# A nanobody against the helical surface of a DUF465 protein

The surface covered by this nanobody was a stretch of helices on a DUF465 domain-containing protein from a Deltaproteobacteria bacterium. Glutamates, lysines and arginines lay along it, interrupted by a few nonpolar side chains. The structures and binding changes described here were all inferred by computation, and none was observed in an experiment.

Target sequence: MEKYDLMLIEKLIPKDQELRKYYEEHLHFKELIHQLDQKPYLTPREEMRRKELKKRKLAGKDRIEAILSQYRRNAQRTY

Starting nanobody: DVQLVESGGGLVQPGGSLRLSCAASESISSIYMMAWYRQGPGEQRELVAVIFKSGGTSYADSVKGRFTISRDNAKNMVYLLMSNLRPEDTAVYYCNRRSFGPWGQGTQVTVSS

Here is the predicted structure of the unmutated complex.
Amino acid sequence: MEKYDLMLIEKLIPKDQELRKYYEEHLHFKELIHQLDQKPYLTPREEMRRKELKKRKLAGKDRIEAILSQYRRNAQRTY
Amino acid sequence: DVQLVESGGGLVQPGGSLRLSCAASESISSIYMMAWYRQGPGEQRELVAVIFKSGGTSYADSVKGRFTISRDNAKNMVYLLMSNLRPEDTAVYYCNRRSFGPWGQGTQVTVSS
Repeated sequence: MEKYDLMLIEKLIPKDQELRKYYEEHLHFKELIHQLDQKPYLTPREEMRRKELKKRKLAGKDRIEAILSQYRRNAQRTY
Repeated sequence: DVQLVESGGGLVQPGGSLRLSCAASESISSIYMMAWYRQGPGEQRELVAVIFKSGGTSYADSVKGRFTISRDNAKNMVYLLMSNLRPEDTAVYYCNRRSFGPWGQGTQVTVSS
């Protein structure tokens, strides 16, 4: 997640339930990946799980960015 | 999982102030997002204030300028300072790291005119 997007997300969380749900999910995947990364060794099954979590995190990030793009377009329209 | 216990609620006059406390059972320094929610009589639970690991804060429009969320990582505490309270702020207040459960008992805030 790019840091410029984080500032906008933080402002919108109280107002946008859909964005909040995707952001909470993003944080959850980040935590699960971190737990795996704390291990000195991953089994092949754990490696596959880590890759799956990273794919789901990326897909969720893309959804978040689509929502943010809509807010940025609306802001430009009202300048 | 981190256990969260709310306290500090009470009965207050309109225009008054209260500080709510949220005690965490474990370190909160690594938690990305902590929030206060409230649920009034017959209403759905709504987000009130959020504090992020970055130190950033965000508020529902209904409480901007009146409420302040803060945290003390050394004490594992999150606070909600409520000022200029109004009858519509009457609710059970909850702290949580997510918008879904489990929820604690909450702390009742009653603003009576």

Numbering runs sequentially along each chain, without an antibody scheme. In the starting model, the nanobody's CDR2 loop met the target's Glu10, Ile13 and Pro14. CDR1 lay against Glu24, Leu27 and Lys30, while CDR3 reached Glu24 and Glu31. Each design below carried one nanobody mutation and was compared with the parent sequence, the best one found up to that point.

## The CDR3 edge near Glu24

F100Y added a hydroxyl to Phe100, a CDR3 residue that only grazed the target's Glu24. The modelled interaction was essentially unchanged, and the parent sequence stayed. The tyrosine brushed the target's Glu24 and His28 without forming a hydrogen bond. Elsewhere, the binder's Met33 gained contact with Tyr23 and its Leu47 lost contact with Ile13.

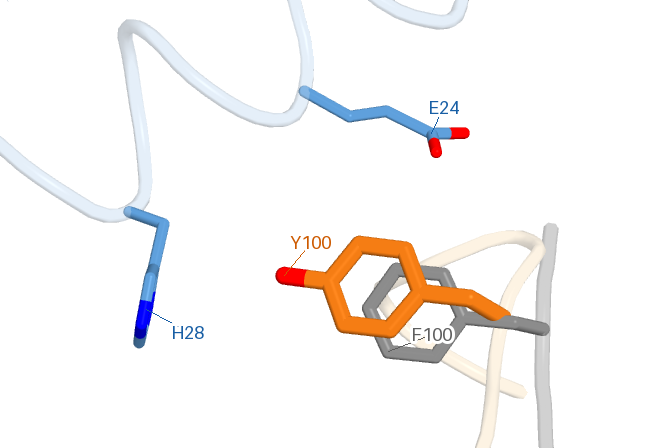
F100Y beside the target's Glu24 and His28, with the old side chain in gray, the new one in orange and target residues in blue. Each close-up shows one of several predicted models, with close polar atoms joined by dashes; a bond that most other predictions lack is treated as absent in the text.

## CDR2 over Glu10, Ile13 and Pro14

Phe52 in CDR2 rested against the target's Glu10 and Ile13, and F52R exchanged its ring for a long, positive side chain. The modelled interaction got weaker. No reliable pose emerged, so any explanation is tentative, but arginine may have been a poor cover for the nonpolar Ile13.

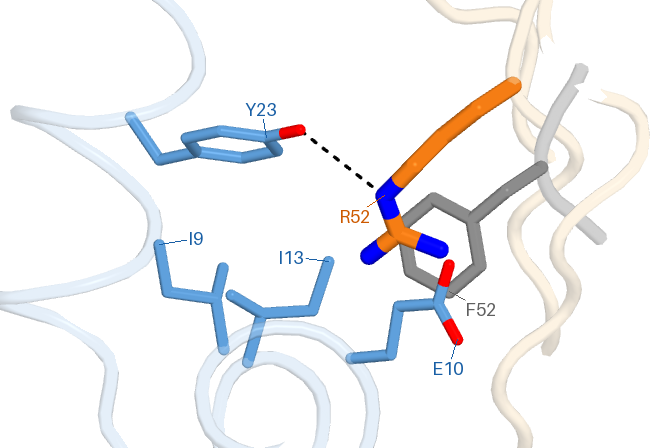
F52R with the target's Ile9, Glu10, Ile13 and Tyr23.

F52L put a smaller nonpolar residue at the same contact with Glu10 and Ile13. This also weakened the modelled interaction, and the nanobody could not be placed with confidence. Hydrophobicity alone was apparently insufficient, which suggests that the ring's size or flat shape mattered.

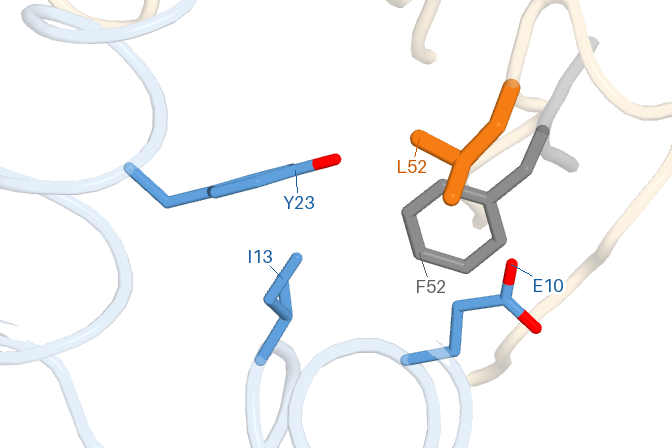
F52L with the target's Glu10, Ile13 and Tyr23.

G56N gave a side chain to Gly56, a CDR2 residue in faint contact with the target's Glu10. The modelled interaction got stronger, and this design became the parent sequence. Asn56 hydrogen-bonded to Glu10, while the binder's Ser54 lost its bond to that glutamate and Leu47 lost contact with Ile13. An amide is a good donor for a carboxylate, and the exchange of partners may have improved the geometry.

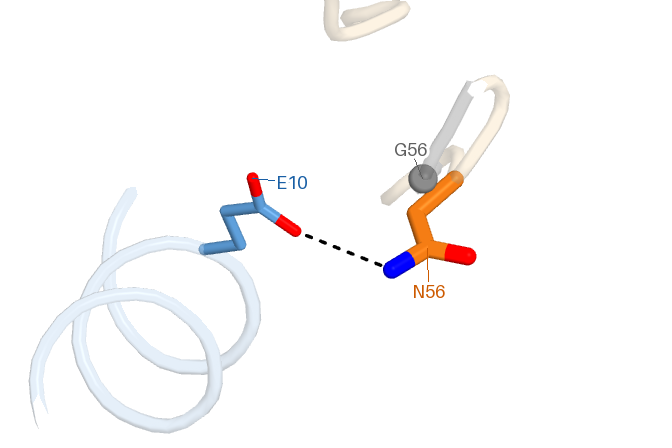
G56N beside the target's Glu10.

Farther along CDR2, Ser58 hydrogen-bonded to the backbone of the target's Glu10 and leaned on Pro14. S58F replaced it with an aromatic ring. The modelled interaction became much weaker, with no trustworthy pose to inspect. A residue so close to the target's backbone probably had little room to grow.

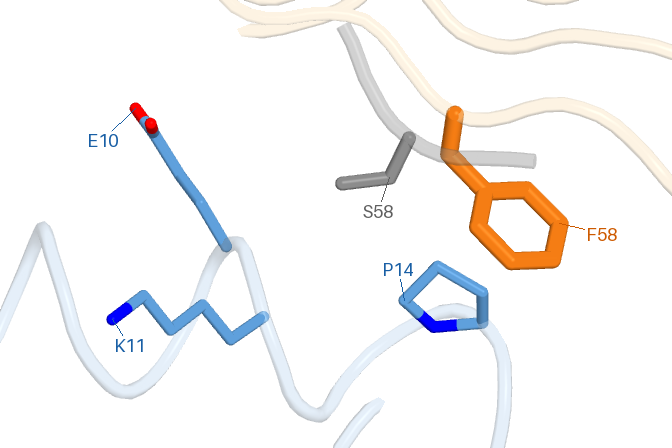
S58F with the target's Glu10, Lys11 and Pro14.

S58W placed tryptophan at that same serine, next to Pro14 and the Glu10 backbone. The result was a weaker modelled interaction and another uncertain pose. Crowding was again plausible, although it would not explain why the larger ring cost less than phenylalanine.

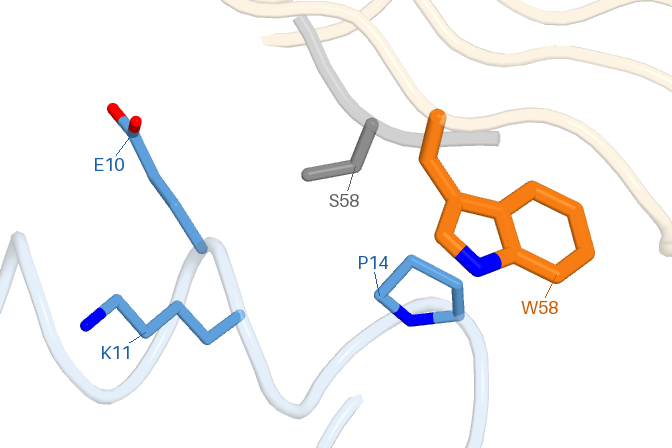
S58W with the target's Glu10, Lys11 and Pro14.

## CDR1 and its neighboring loops

In the parent's model, Tyr32 of CDR1 hydrogen-bonded to the target's Glu10 and Tyr23 and lay against Tyr23 and Leu27. Y32K turned it into a lysine. The modelled interaction held about level, so the mutation was not kept. Lys32 retained only the Leu27 contact and sat near the like charge of the target's Lys30. That this cost so little suggests the tyrosine's hydrogen bonds were dispensable.

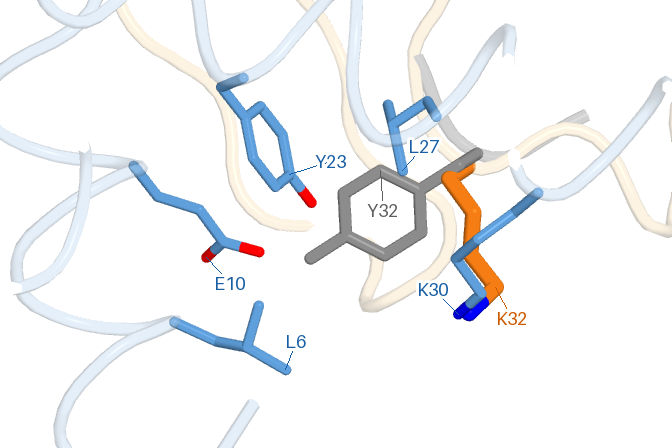
Y32K with the target's Leu6, Glu10, Tyr23, Leu27 and Lys30.

F52R came up again, now on the parent carrying G56N, where Phe52 still covered the target's Glu10 and Ile13. This time the modelled interaction weakened sharply. The pose was again unreliable, and the chance of pairing with Glu10 evidently did not make up for losing the ring.

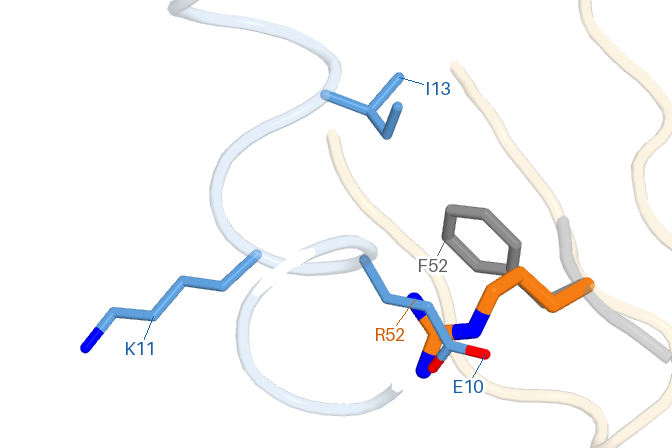
F52R laid onto the earlier design's pose, with the target's Glu10, Lys11 and Ile13.

F100Y was also repeated on this parent, in which Phe100 still just brushed the target's Glu24. Here the modelled interaction grew stronger, and the mutation joined G56N in the parent sequence. Tyr100 made the same light contact as phenylalanine, so the contacts did not explain the gain. A mutation that was neutral in one sequence was worth keeping in another.

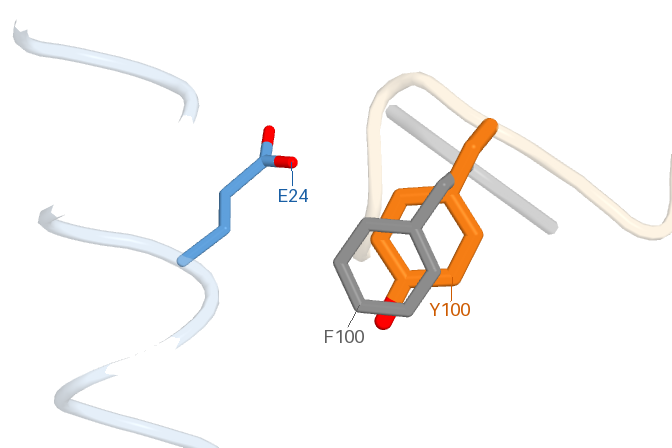
F100Y beside the target's Glu24.

Y32E put a negative charge into CDR1, where the updated parent's Tyr32 rested only on the target's Leu27. A stronger modelled interaction followed, and the mutation was carried forward. Glu32 kept the Leu27 contact and added no other in this model. Attraction to the target's nearby Lys30 may have helped, though lysine's neutral result at this position argues against charge being the whole story.

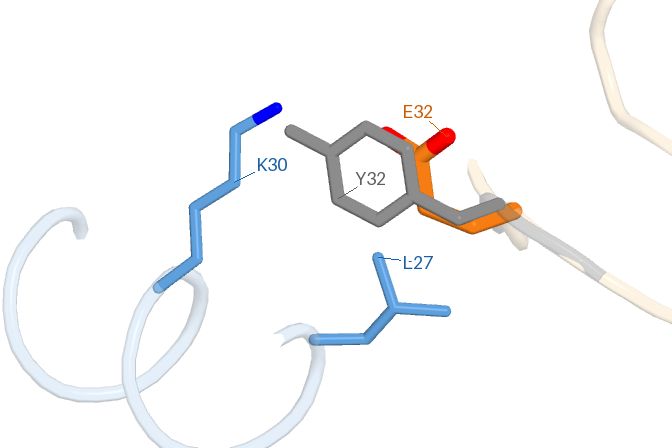
Y32E with the target's Leu27 and Lys30.

## Around Pro14 and Glu24

Val50 in CDR2 made glancing contact with the target's Ile13 and Pro14, and V50I lengthened it by one carbon. The modelled interaction got weaker. Isoleucine touched those residues no more closely, while the binder's Leu47 lost contact with Arg20 and its Ser99 picked one up. The added bulk may have shifted the fit without burying more of the target.

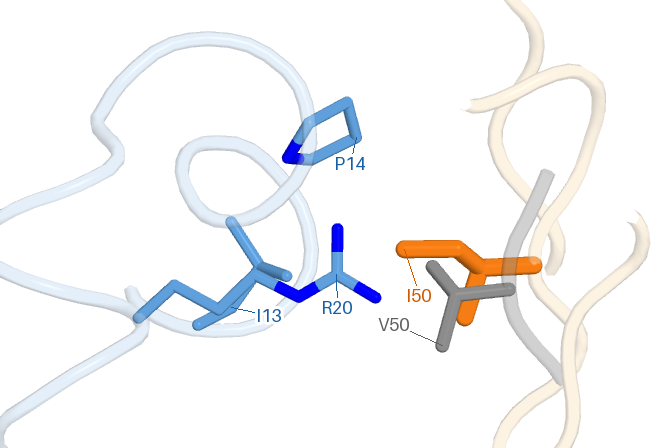
V50I with the target's Ile13, Pro14 and Arg20.

Ser99 in CDR3 hydrogen-bonded to the target's Glu24 through both backbone and side chain. S99H swapped its hydroxyl for an imidazole ring. The modelled interaction was far weaker. Yet His99 kept both kinds of bond and lay against the target's Lys21 and Glu24. The contacts offered no clear cause, although a larger residue might have held those bonds in a strained arrangement.

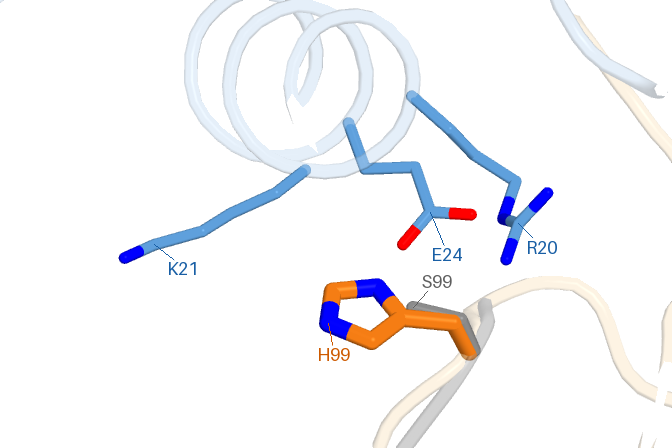
S99H with the target's Arg20, Lys21 and Glu24.

Y59L removed the ring of Tyr59, a CDR2 residue that skimmed the target's Pro14. This design's modelled interaction was weaker than the parent's. Leucine skimmed Pro14 too, and the binder's Leu47 even regained contact with Ile13. With no explanation at the interface, one possibility is that the tyrosine supported the nanobody's own structure.

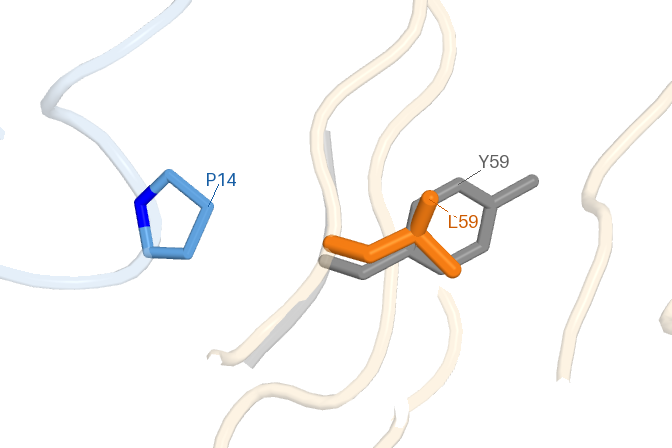
Y59L beside the target's Pro14.

S99K offered the target's Glu24 a positive charge in place of the serine that hydrogen-bonded to it. The modelled interaction weakened greatly. Lys99 lay against Glu24 with neither hydrogen bonds nor a salt bridge. The binder's Tyr37 bonded to Glu24 instead, Tyr100 pressed against it, and Arg98 met His28. As with histidine, the position seemed poorly suited to a larger side chain.

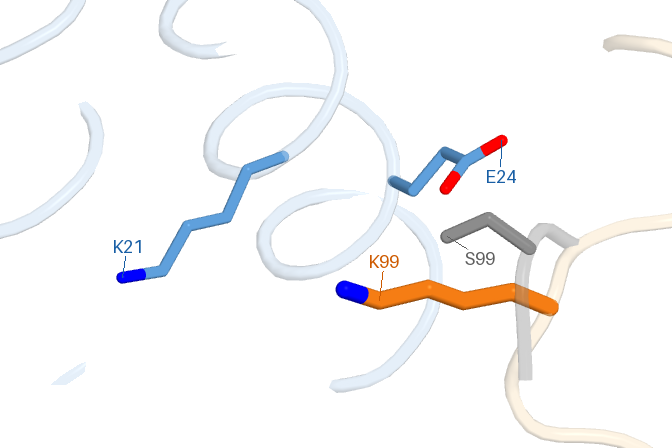
S99K with the old binder laid onto the new pose, showing the target's Lys21 and Glu24.

Arg98 in CDR3 had formed a salt bridge with the target's Glu31 in the starting model, but in the current parent it merely grazed Glu24. R98N made it shorter and neutral. The modelled interaction strengthened, and Asn98 entered the parent sequence. It nestled against Glu24, while the binder's Tyr37 gained a hydrogen bond to Glu24, Met33 reached Leu27 and Leu47 reached Ile13. Removing a long, underused side chain probably let the surfaces settle closer together.

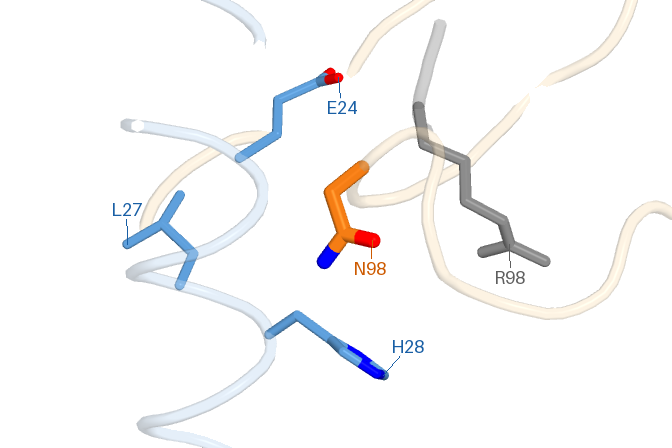
R98N with the target's Glu24, Leu27 and His28.

On this new parent, S99R replaced the serine, still hydrogen-bonded to the target's Glu24, with arginine. The modelled interaction came out weaker. Arg99 kept the backbone bond, formed a salt bridge with Glu24 and touched Lys21. However, it also approached the target's positive Arg20, and the binder's Tyr100 lost a hydrogen bond to the Lys21 backbone. Three larger residues had now fallen short of serine, pointing to size as the shared problem.

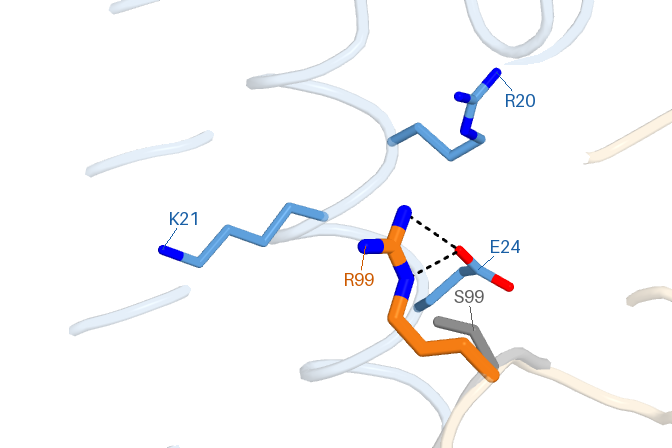
S99R with the target's Arg20, Lys21 and Glu24.

## Back along CDR2

F52E put an acid where Phe52 covered the target's Glu10 and Ile13. The modelled interaction got much weaker, and the binding position was left in doubt. Like arginine and leucine, glutamate lacked the aromatic face, and repulsion from Glu10 may have added to the cost.

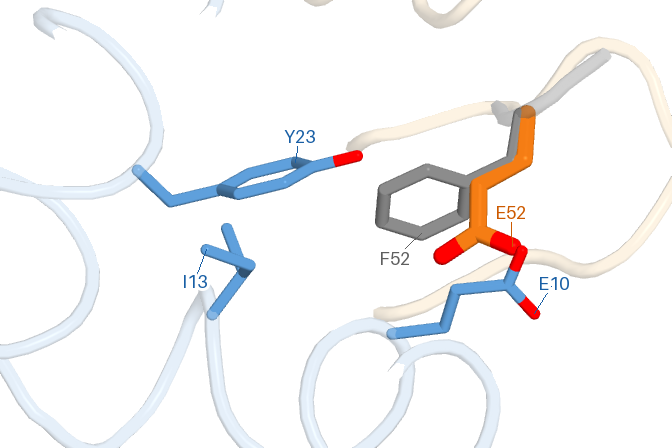
F52E laid onto the earlier design's pose, with the target's Glu10, Ile13 and Tyr23.

S58G removed the side chain of Ser58, which still bonded to the target's Glu10 backbone and leaned on Pro14. The modelled interaction got stronger, and the mutation was kept. Gly58 lost the hydrogen bond and only brushed Pro14. The binder's Leu47 lost contact with Ile13 and Pro14, and its Lys64 no longer sat near the target's like-charged Lys15. Relief of that repulsion may have helped, and a shortage of space would fit the results for glycine and both aromatic rings.

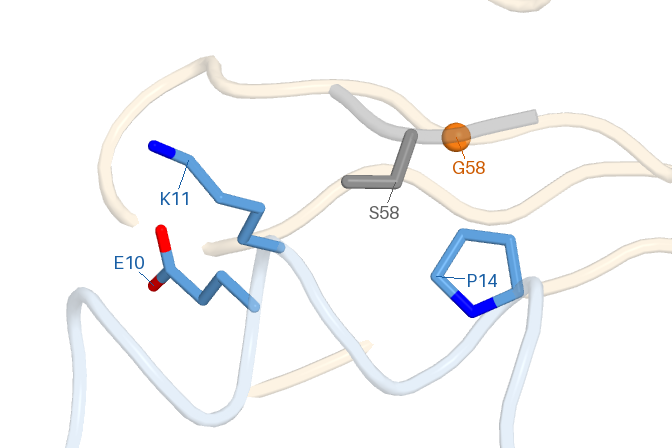
S58G with the target's Glu10, Lys11 and Pro14.

## The assembled interface

The best design overall combined Y32E+G56N+S58G+R98N+F100Y. Its modelled interaction was far stronger than that of the starting nanobody, and its interface was predicted with confidence.

Final nanobody: DVQLVESGGGLVQPGGSLRLSCAASESISSIEMMAWYRQGPGEQRELVAVIFKSGNTGYADSVKGRFTISRDNAKNMVYLLMSNLRPEDTAVYYCNRNSYGPWGQGTQVTVSS

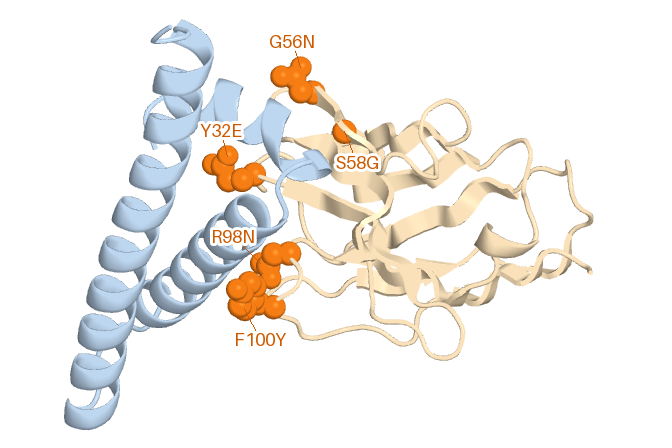
The final complex, with the target in pale blue, the binder in pale orange and side chains that differ from the start as orange spheres.

Some contacts in this model were absent when the mutations were first kept. The binder's Glu32 formed a salt bridge with the target's Lys30. Its Tyr100 hydrogen-bonded to the Lys21 backbone and lay against Glu24, Glu25 and His28.

## What this target wants from a binder

Around the target's Glu10 and Ile13, the predictions favored phenylalanine at binder position 52, with neutral hydrogen-bond donors nearby: Ser54 and Asn56 both reached Glu10 in the final model. Beside Pro14, they favored glycine at 58 and keeping Val50 and Tyr59.

The target's Glu24 was the other hub. There the predictions favored a small serine at 99, flanked by a compact asparagine at 98 and a tyrosine at 100. Near Leu27 and Lys30, they favored glutamate at 32. The binder's Met33, Tyr37, Leu47 and Arg97 also contributed contacts, with Arg97 pairing with Glu31, but their importance was never tested by mutation.

The predictions argued against losing the ring at 52, adding bulk at 58 or 99, and placing a positive residue at 52 or 99 simply because a glutamate was near. On this surface, a good fit appeared to count for more than an extra charge pair.